Client: The site I'm interested in has a phenylalanine on a loop, beside a partly hydrophobic helical surface. It belongs to a carrier domain-containing protein from Pseudonocardia sp. MH-G8.

The target is: MIRRPVSEVTPVPDVHDQTLRHEDVVERLREFLVDRVIKDPGAEVDARTPLLEWGILTSLSISELIAYIRSDFGLFVPPEAVFGANFKDLGAISALVVSLQADPAARV

My starting nanobody is: DVQLVESGGGSVQAGGSLRLSCAASGRSFSTVVDAWFRQAPGKEREFVVAIIQITGYTSYADSVKGRFTISVDNAKDTVYLQMNSLKPEDTAVYYCAALLDDDYSNKLQEYWGLGTQVTVSS

Structure prediction before any mutation:
Amino acid sequence: MIRRPVSEVTPVPDVHDQTLRHEDVVERLREFLVDRVIKDPGAEVDARTPLLEWGILTSLSISELIAYIRSDFGLFVPPEAVFGANFKDLGAISALVVSLQADPAARV
Amino acid sequence: DVQLVESGGGSVQAGGSLRLSCAASGRSFSTVVDAWFRQAPGKEREFVVAIIQITGYTSYADSVKGRFTISVDNAKDTVYLQMNSLKPEDTAVYYCAALLDDDYSNKLQEYWGLGTQVTVSS
């Protein structure tokens, strides 16, 4: 079985997106989850909402999120970073993104 | 109920090769990442290689680049690690791991094998 992301996002270059602070990253990720994954504008998701434990991130939606990080932030999430606590909530994912911004090897 | 079982470990002289297998069994599942880790005596577990299933993108630890190759056979639900030009410092218990959900629960979880011993002698 070939597993593919449900959506493909074309990167749009933006000077303001080259290096973002933690809070700005959280907000972008939250908007993506609410709009594209949960698809409910009334959904209440914050930095500590347990994305794995509550089933918000599934094999499909985590794949969409990784693709979004590549397209919107210009960052490659290394496969090893998907393990552990990095994807438990938006705070953890944002910390990963911020760390990848500082890593030239992660720039796409 | 997904189980990962490693096989193919053993003893080999430096410069030799081994091929490890990691067979997944149990309920239907969807895999995001397959990986190999290793743990040498008295050391912490370290990353060896991982592959993102959807894209095929692969990341190797610097210490194994050019010598180790991961491959995936989705028809057999098996991940392989081809290890060439083995060195004594490659001696470790090798664990396969996967981030996946079974189709029953639809919750992502890390699954780990019990490990297979690789010993490389001088």

Consultant: That is target Phe83, numbering each chain sequentially rather than by an antibody scheme. Binder Val33, Ala35, Ala97 and Glu110 surround it, while CDR2 covers target Pro79. All structures and binding effects here are computed estimates, awaiting experimental confirmation.

Client: Might T31G+Y57H+L99V+E110Y weaken predicted binding? Thr31 has no steady contact, Tyr57 touches target Phe76 and Pro79, Leu99 touches Val82, and Glu110 meets Phe83 and hydrogen-bonds to Gly84's backbone.

Consultant: Yes, it is predicted to be weaker. His57 keeps the same partners, Val99 and binder Phe37 reach Phe83, and Tyr110 bonds to Val82's backbone instead. These contacts don't reveal which substitution costs.

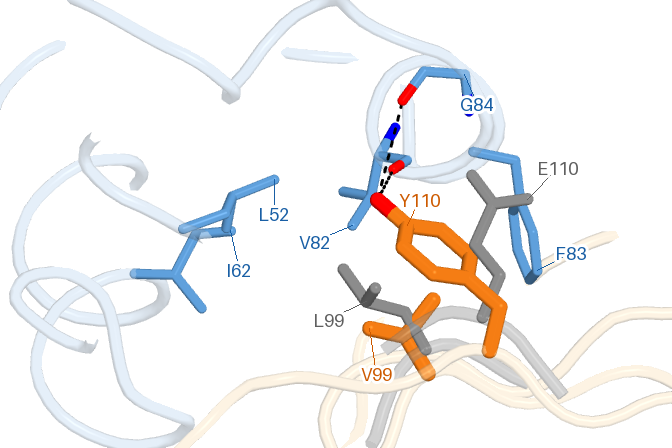
E110Y and L99V near target Val82, Phe83 and Gly84, with old side chains gray, new ones orange and target residues blue. The close-ups each come from a single predicted structure, whose polar contacts are dashed; some don't hold up in repeat predictions, and the text doesn't count them.

Client: Is L99V alone, replacing that CDR3 leucine against target Val82, modelled as less effective?

Consultant: No, far more effective in the predictions, and this becomes the working design. Val99 touches both Val82 and Phe83, and binder Phe37 joins in. The shorter side chain probably lets the target's ring settle against the framework.

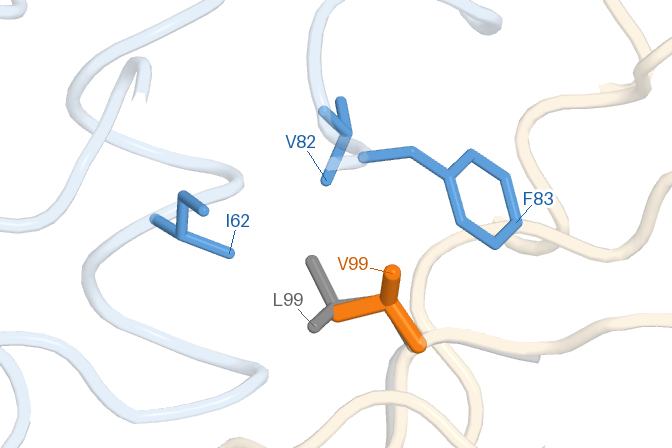
L99V beside target Ile62, Val82 and Phe83.

Client: Would T58I+D101E be expected to raise or lower binding? Binder Thr58 has no steady partner; Asp101 hydrogen-bonds to target Ser59's backbone and side chain.

Consultant: It is predicted to lower it. Ile58 finds no partner either. Glu101 reaches target Thr58 but keeps only the backbone bond to Ser59. Either substitution could be responsible.

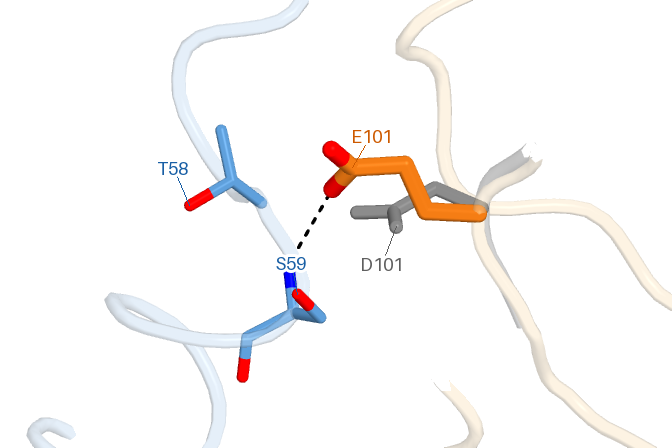
D101E beside target Thr58 and Ser59.

Client: Is I52L+T55L expected to be affinity-enhancing or affinity-reducing? In CDR2, Ile52 rests on target Pro79 and Thr55 has no lasting contact.

Consultant: It is expected to be enhancing, and both join the working design. Both leucines reach target Ile66, as does binder Tyr57, and Leu55 also meets Ala67. Covering this hydrophobic helix face plausibly outweighs Asp101's lost bond to target Ser59's side chain.

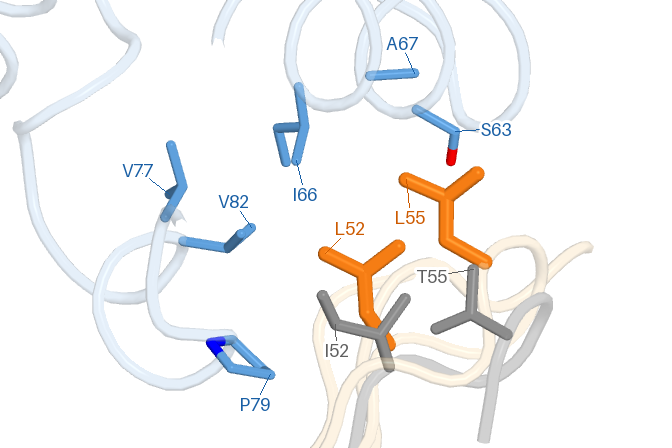
I52L and T55L near target Ile66, Ala67 and Pro79.

Client: Is the binder computed to be weaker with just D101E, now that Asp101 holds only target Ser59's backbone?

Consultant: It is predicted to be equivalent, so the aspartate stays. The longer glutamate touches target Thr58 and bonds to Ser59 through both backbone and side chain, without evident benefit.

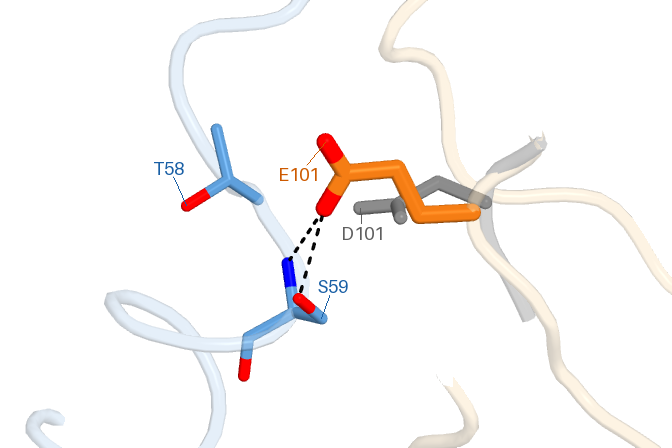
D101E alongside target Thr58 and Ser59.

Client: Does S30L+A35R+S59G+L108Q reduce predicted effectiveness? Ser30 grazes target Ser59, Ala35 touches Phe83, binder Ser59 hydrogen-bonds to Glu80, and Leu108 lies against target Leu52, Thr58 and Ile62.

Consultant: Yes, computed binding is far poorer and the pose changes. Gln108 now bonds to target Ala85's backbone, and Gly59 loses the Glu80 bond. A bulky arginine against Phe83 and a polar replacement for Leu108 may both disrupt hydrophobic packing.

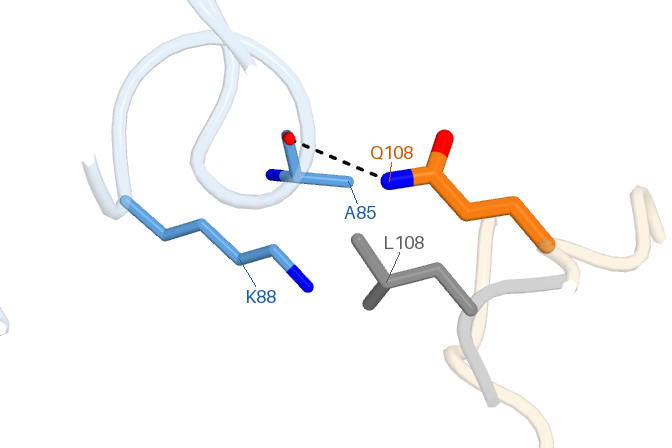
L108Q near target Ala85 and Lys88, with the old binder laid onto the new pose.

Client: Which way does V33E+L55M move modelled binding? Val33 sits against target Pro79, Val82 and Phe83, and Leu55 against Ile66 and Ala67.

Consultant: Sharply down, by prediction. Glu33 keeps those neighbours, probably burying a charge among nonpolar groups. Met55 and binder Tyr57 also lose Ile66, so the cost may be shared.

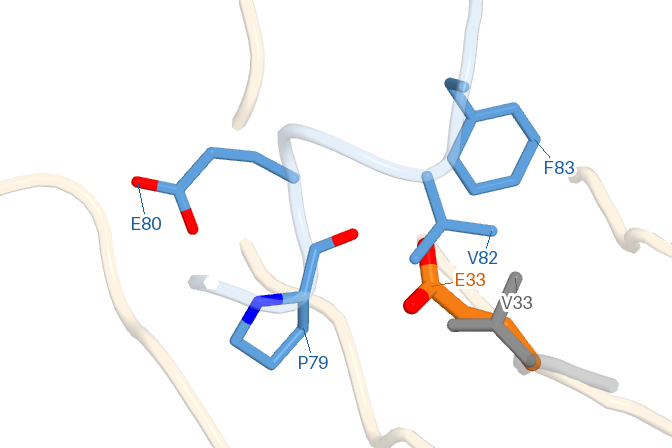
V33E among target Pro79, Glu80, Val82 and Phe83.

Client: Is L52N+A97K predicted to enhance or reduce affinity? Binder Leu52 touches target Ile66 and Pro79; Ala97 touches Phe83.

Consultant: A large reduction is expected. No reliable binding arrangement emerges, so I can't describe new contacts. Both substitutions bring polar groups to hydrophobic spots, and lysine probably needs more room than alanine leaves.

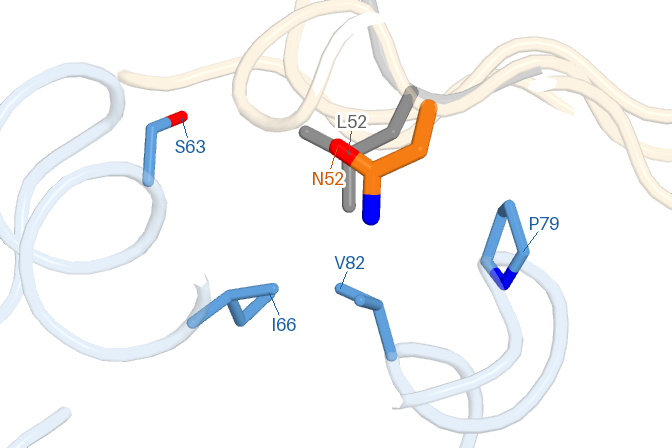
L52N near target Ile66 and Pro79, with the mutant laid onto the earlier design's pose.

Client: Might V33M+I51F weaken computed binding? Val33 contacts target Pro79, Val82 and Phe83, while Ile51 only brushes Pro79.

Consultant: Yes, it is modelled as far weaker. Both positions keep their partners, but binder Leu55 loses Ala67 and Tyr57 loses Ile66. The added bulk may nudge CDR2 off the helix.

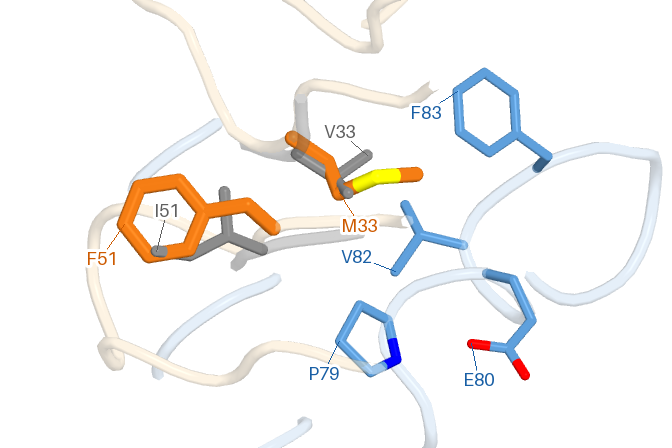
V33M and I51F near target Pro79, Val82 and Phe83.

Client: Is S30E+L52F+Y57S+E110Y expected to be less effective? Ser30 skims target Ser59, binder Leu52 and Tyr57 share Ile66 and Pro79, Tyr57 also touches Phe76, and Glu110 holds Phe83 and Gly84.

Consultant: Yes, less effective in the predictions. Phe52 adds target Pro78 and Val82, but Ser57 retains only Phe76, and Tyr110 again switches its bond to Val82. Binder Ile54 and Leu55 lose helix contacts too, which may offset the new ring's packing.

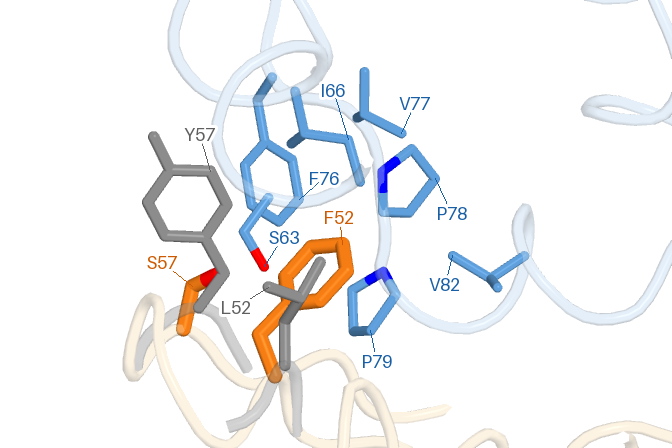
L52F and Y57S near target Ile66, Phe76, Pro78, Pro79 and Val82.

Client: Is V33I+I54L+L55Y+K107L predicted to raise or lower binding? Val33 meets target Pro79, Val82 and Phe83, Ile54 meets Ser63, Leu55 covers Ile66 and Ala67, and Lys107 bonds to Glu53's backbone.

Consultant: Neither, as computed, so the working design stands. Ile33 and Leu54 preserve their contacts, Tyr55 trades Ile66 for Ser63, and Leu107 gives up the bond. Similar hydrophobic coverage may explain the tie.

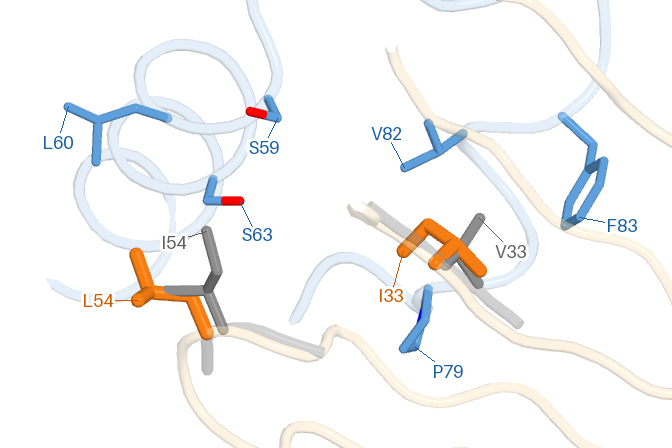
V33I and I54L near target Ser63, Pro79, Val82 and Phe83.

Client: Is L55K+V99L modelled as enhancing or reducing affinity? Leu55 lies on target Ile66 and Ala67, and Val99 on Val82 and Phe83.

Consultant: It is expected to be strongly reducing. Lys55 hardly reaches Ala67, and Leu99 loses Phe83. This undoes the earlier gain at 99 and probably uncovers the hydrophobic helix face too.

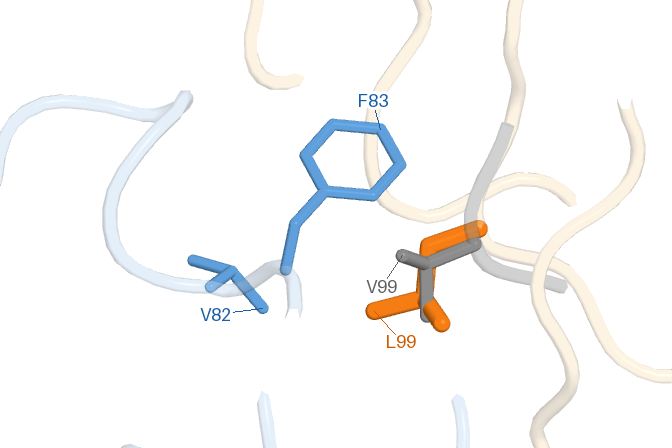
V99L beside target Val82 and Phe83.

Client: Is T58H+V99P expected to give a weaker binder? Binder Thr58 grazes target Phe76 and Pro79, while Val99 touches Val82 and Phe83.

Consultant: Yes, far weaker by prediction. His58 stays peripheral and Pro99 loses Val82. Binder Leu100 gains contacts, but Val33 and Ala35 leave Phe83, suggesting that proline distorts the pocket around that ring.

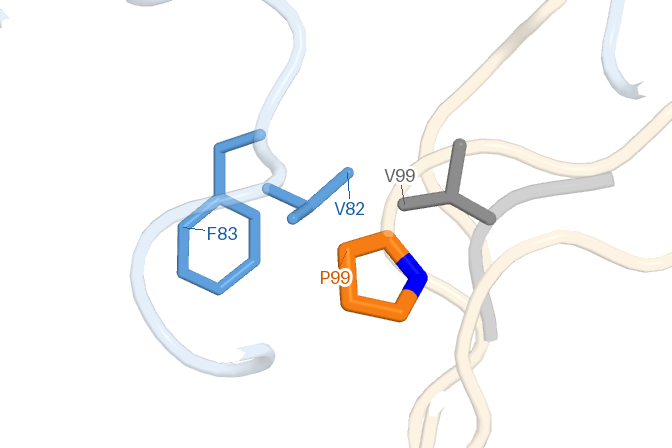
V99P beside target Val82 and Phe83.

Client: Does S30T+T31I impair predicted binding? In CDR1, Ser30 brushes target Ser59 and Thr31 has no steady partner.

Consultant: No, it is modelled as equally effective and isn't kept. Thr30 now rests on target Ser59, while Ile31 still finds nothing. These edge positions probably contribute little.

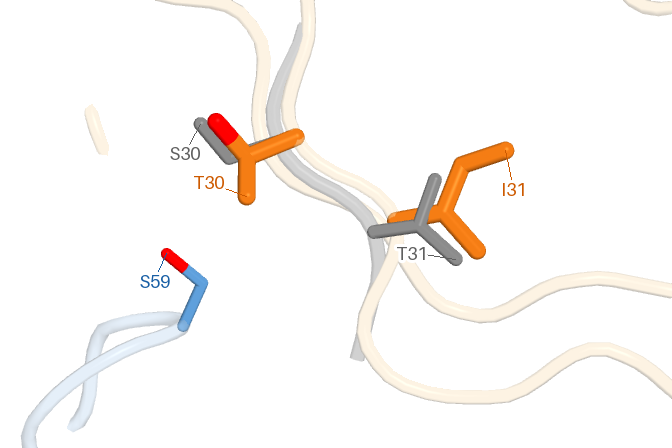
S30T and T31I near target Ser59.

Client: Would I54L alone be expected to raise or lower binding? Ile54 touches target Ser63.

Consultant: Neither is expected, so isoleucine stays. Leu54 adds target Leu60, but these similarly sized side chains seem interchangeable here.

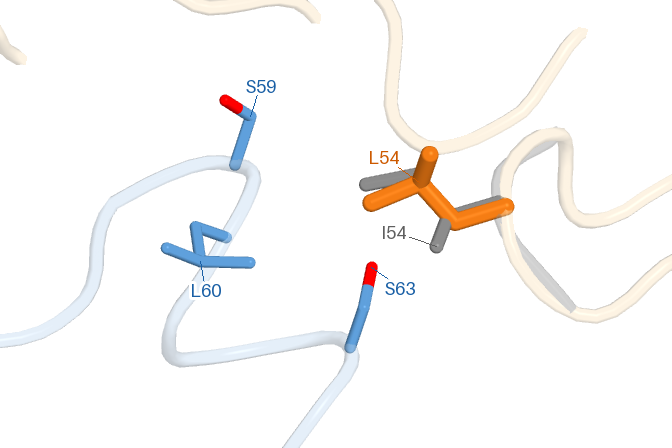
I54L beside target Ser59, Leu60 and Ser63.

Client: Does S59R+N106T enhance or reduce computed affinity? Binder Ser59 hydrogen-bonds to target Glu80, and Asn106 skims Gly55.

Consultant: Predicted affinity is about unchanged, so neither is kept. Arg59 forms a salt bridge with Glu80 and touches Pro79, which binder Tyr57 loses; Thr106 remains marginal. The bridge may merely replace an adequate hydrogen bond.

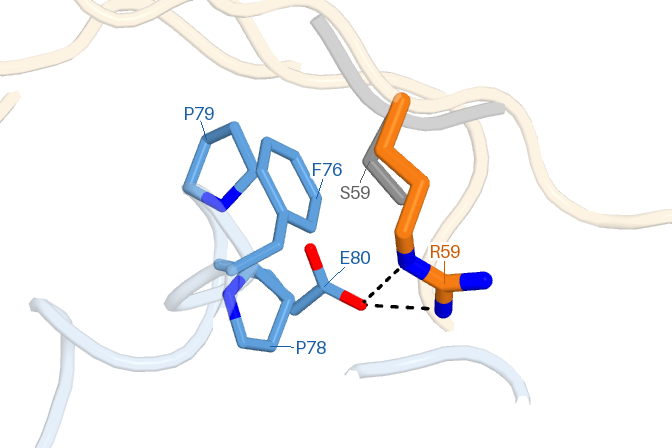
S59R near target Pro79 and Glu80.

Client: Might V32A+I54L+D101E+K107L weaken modelled binding? Val32 touches target Ser59 and Ile62, Ile54 touches Ser63, and Asp101 and Lys107 bond to the backbones of target Ser59 and Glu53.

Consultant: It is predicted to be stronger, and all four are kept. Ala32 releases Ile62, Leu54 adds Leu60, Glu101 adds target Thr58 and a side-chain bond to Ser59, and Leu107 loses its bond. I54L and D101E are each predicted to be neutral alone, so the gain may come from the other two or from the combination.

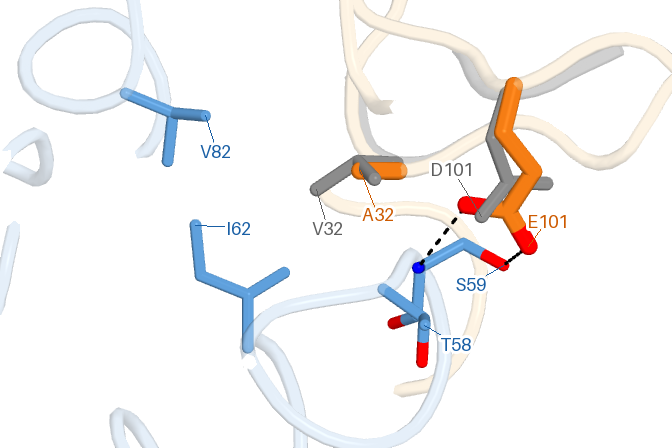
D101E and V32A near target Thr58, Ser59 and Ile62.

Client: Which design is best overall?

Consultant: That one, carrying V32A+I52L+I54L+T55L+L99V+D101E+K107L. Its modelled interface is confident, and its predicted binding far exceeds the starting design's.

Its sequence is: DVQLVESGGGSVQAGGSLRLSCAASGRSFSTAVDAWFRQAPGKEREFVVAILQLLGYTSYADSVKGRFTISVDNAKDTVYLQMNSLKPEDTAVYYCAAVLEDDYSNLLQEYWGLGTQVTVSS

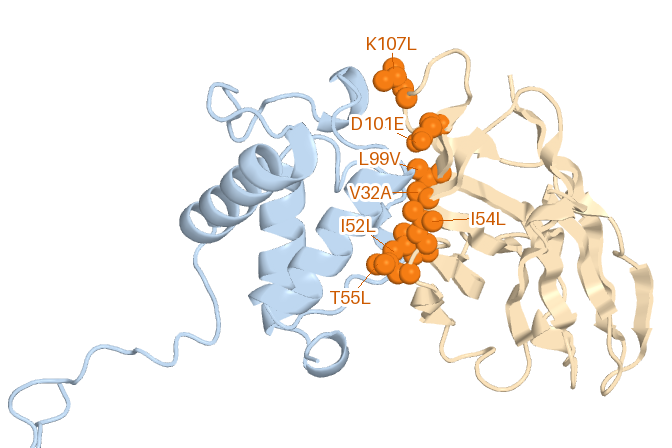
The final complex, with the target pale blue, the binder pale orange and side chains that differ from the start as orange spheres.

Client: So what does this target want?

Consultant: The predictions favor a snug hydrophobic pocket for target Phe83: compact binder Val33, Ala35, Ala97 and especially Val99, backed by Phe37 and Trp112. They favor binder Leu52, Leu55 and Tyr57 across the target's Ile66, Ala67 and Pro79, with Leu108 against target Leu52 and Ile62. Around the rim, binder Ser59, Glu101 and Glu110 supply hydrogen bonds, though extra polar contacts don't reliably help.

They disfavor leucine or proline at 99, and mutants that put charge or much more bulk around Phe83, or polar side chains on the helix face. Most of those warnings come from combined substitutions, so they apply more firmly to regions than to single residues.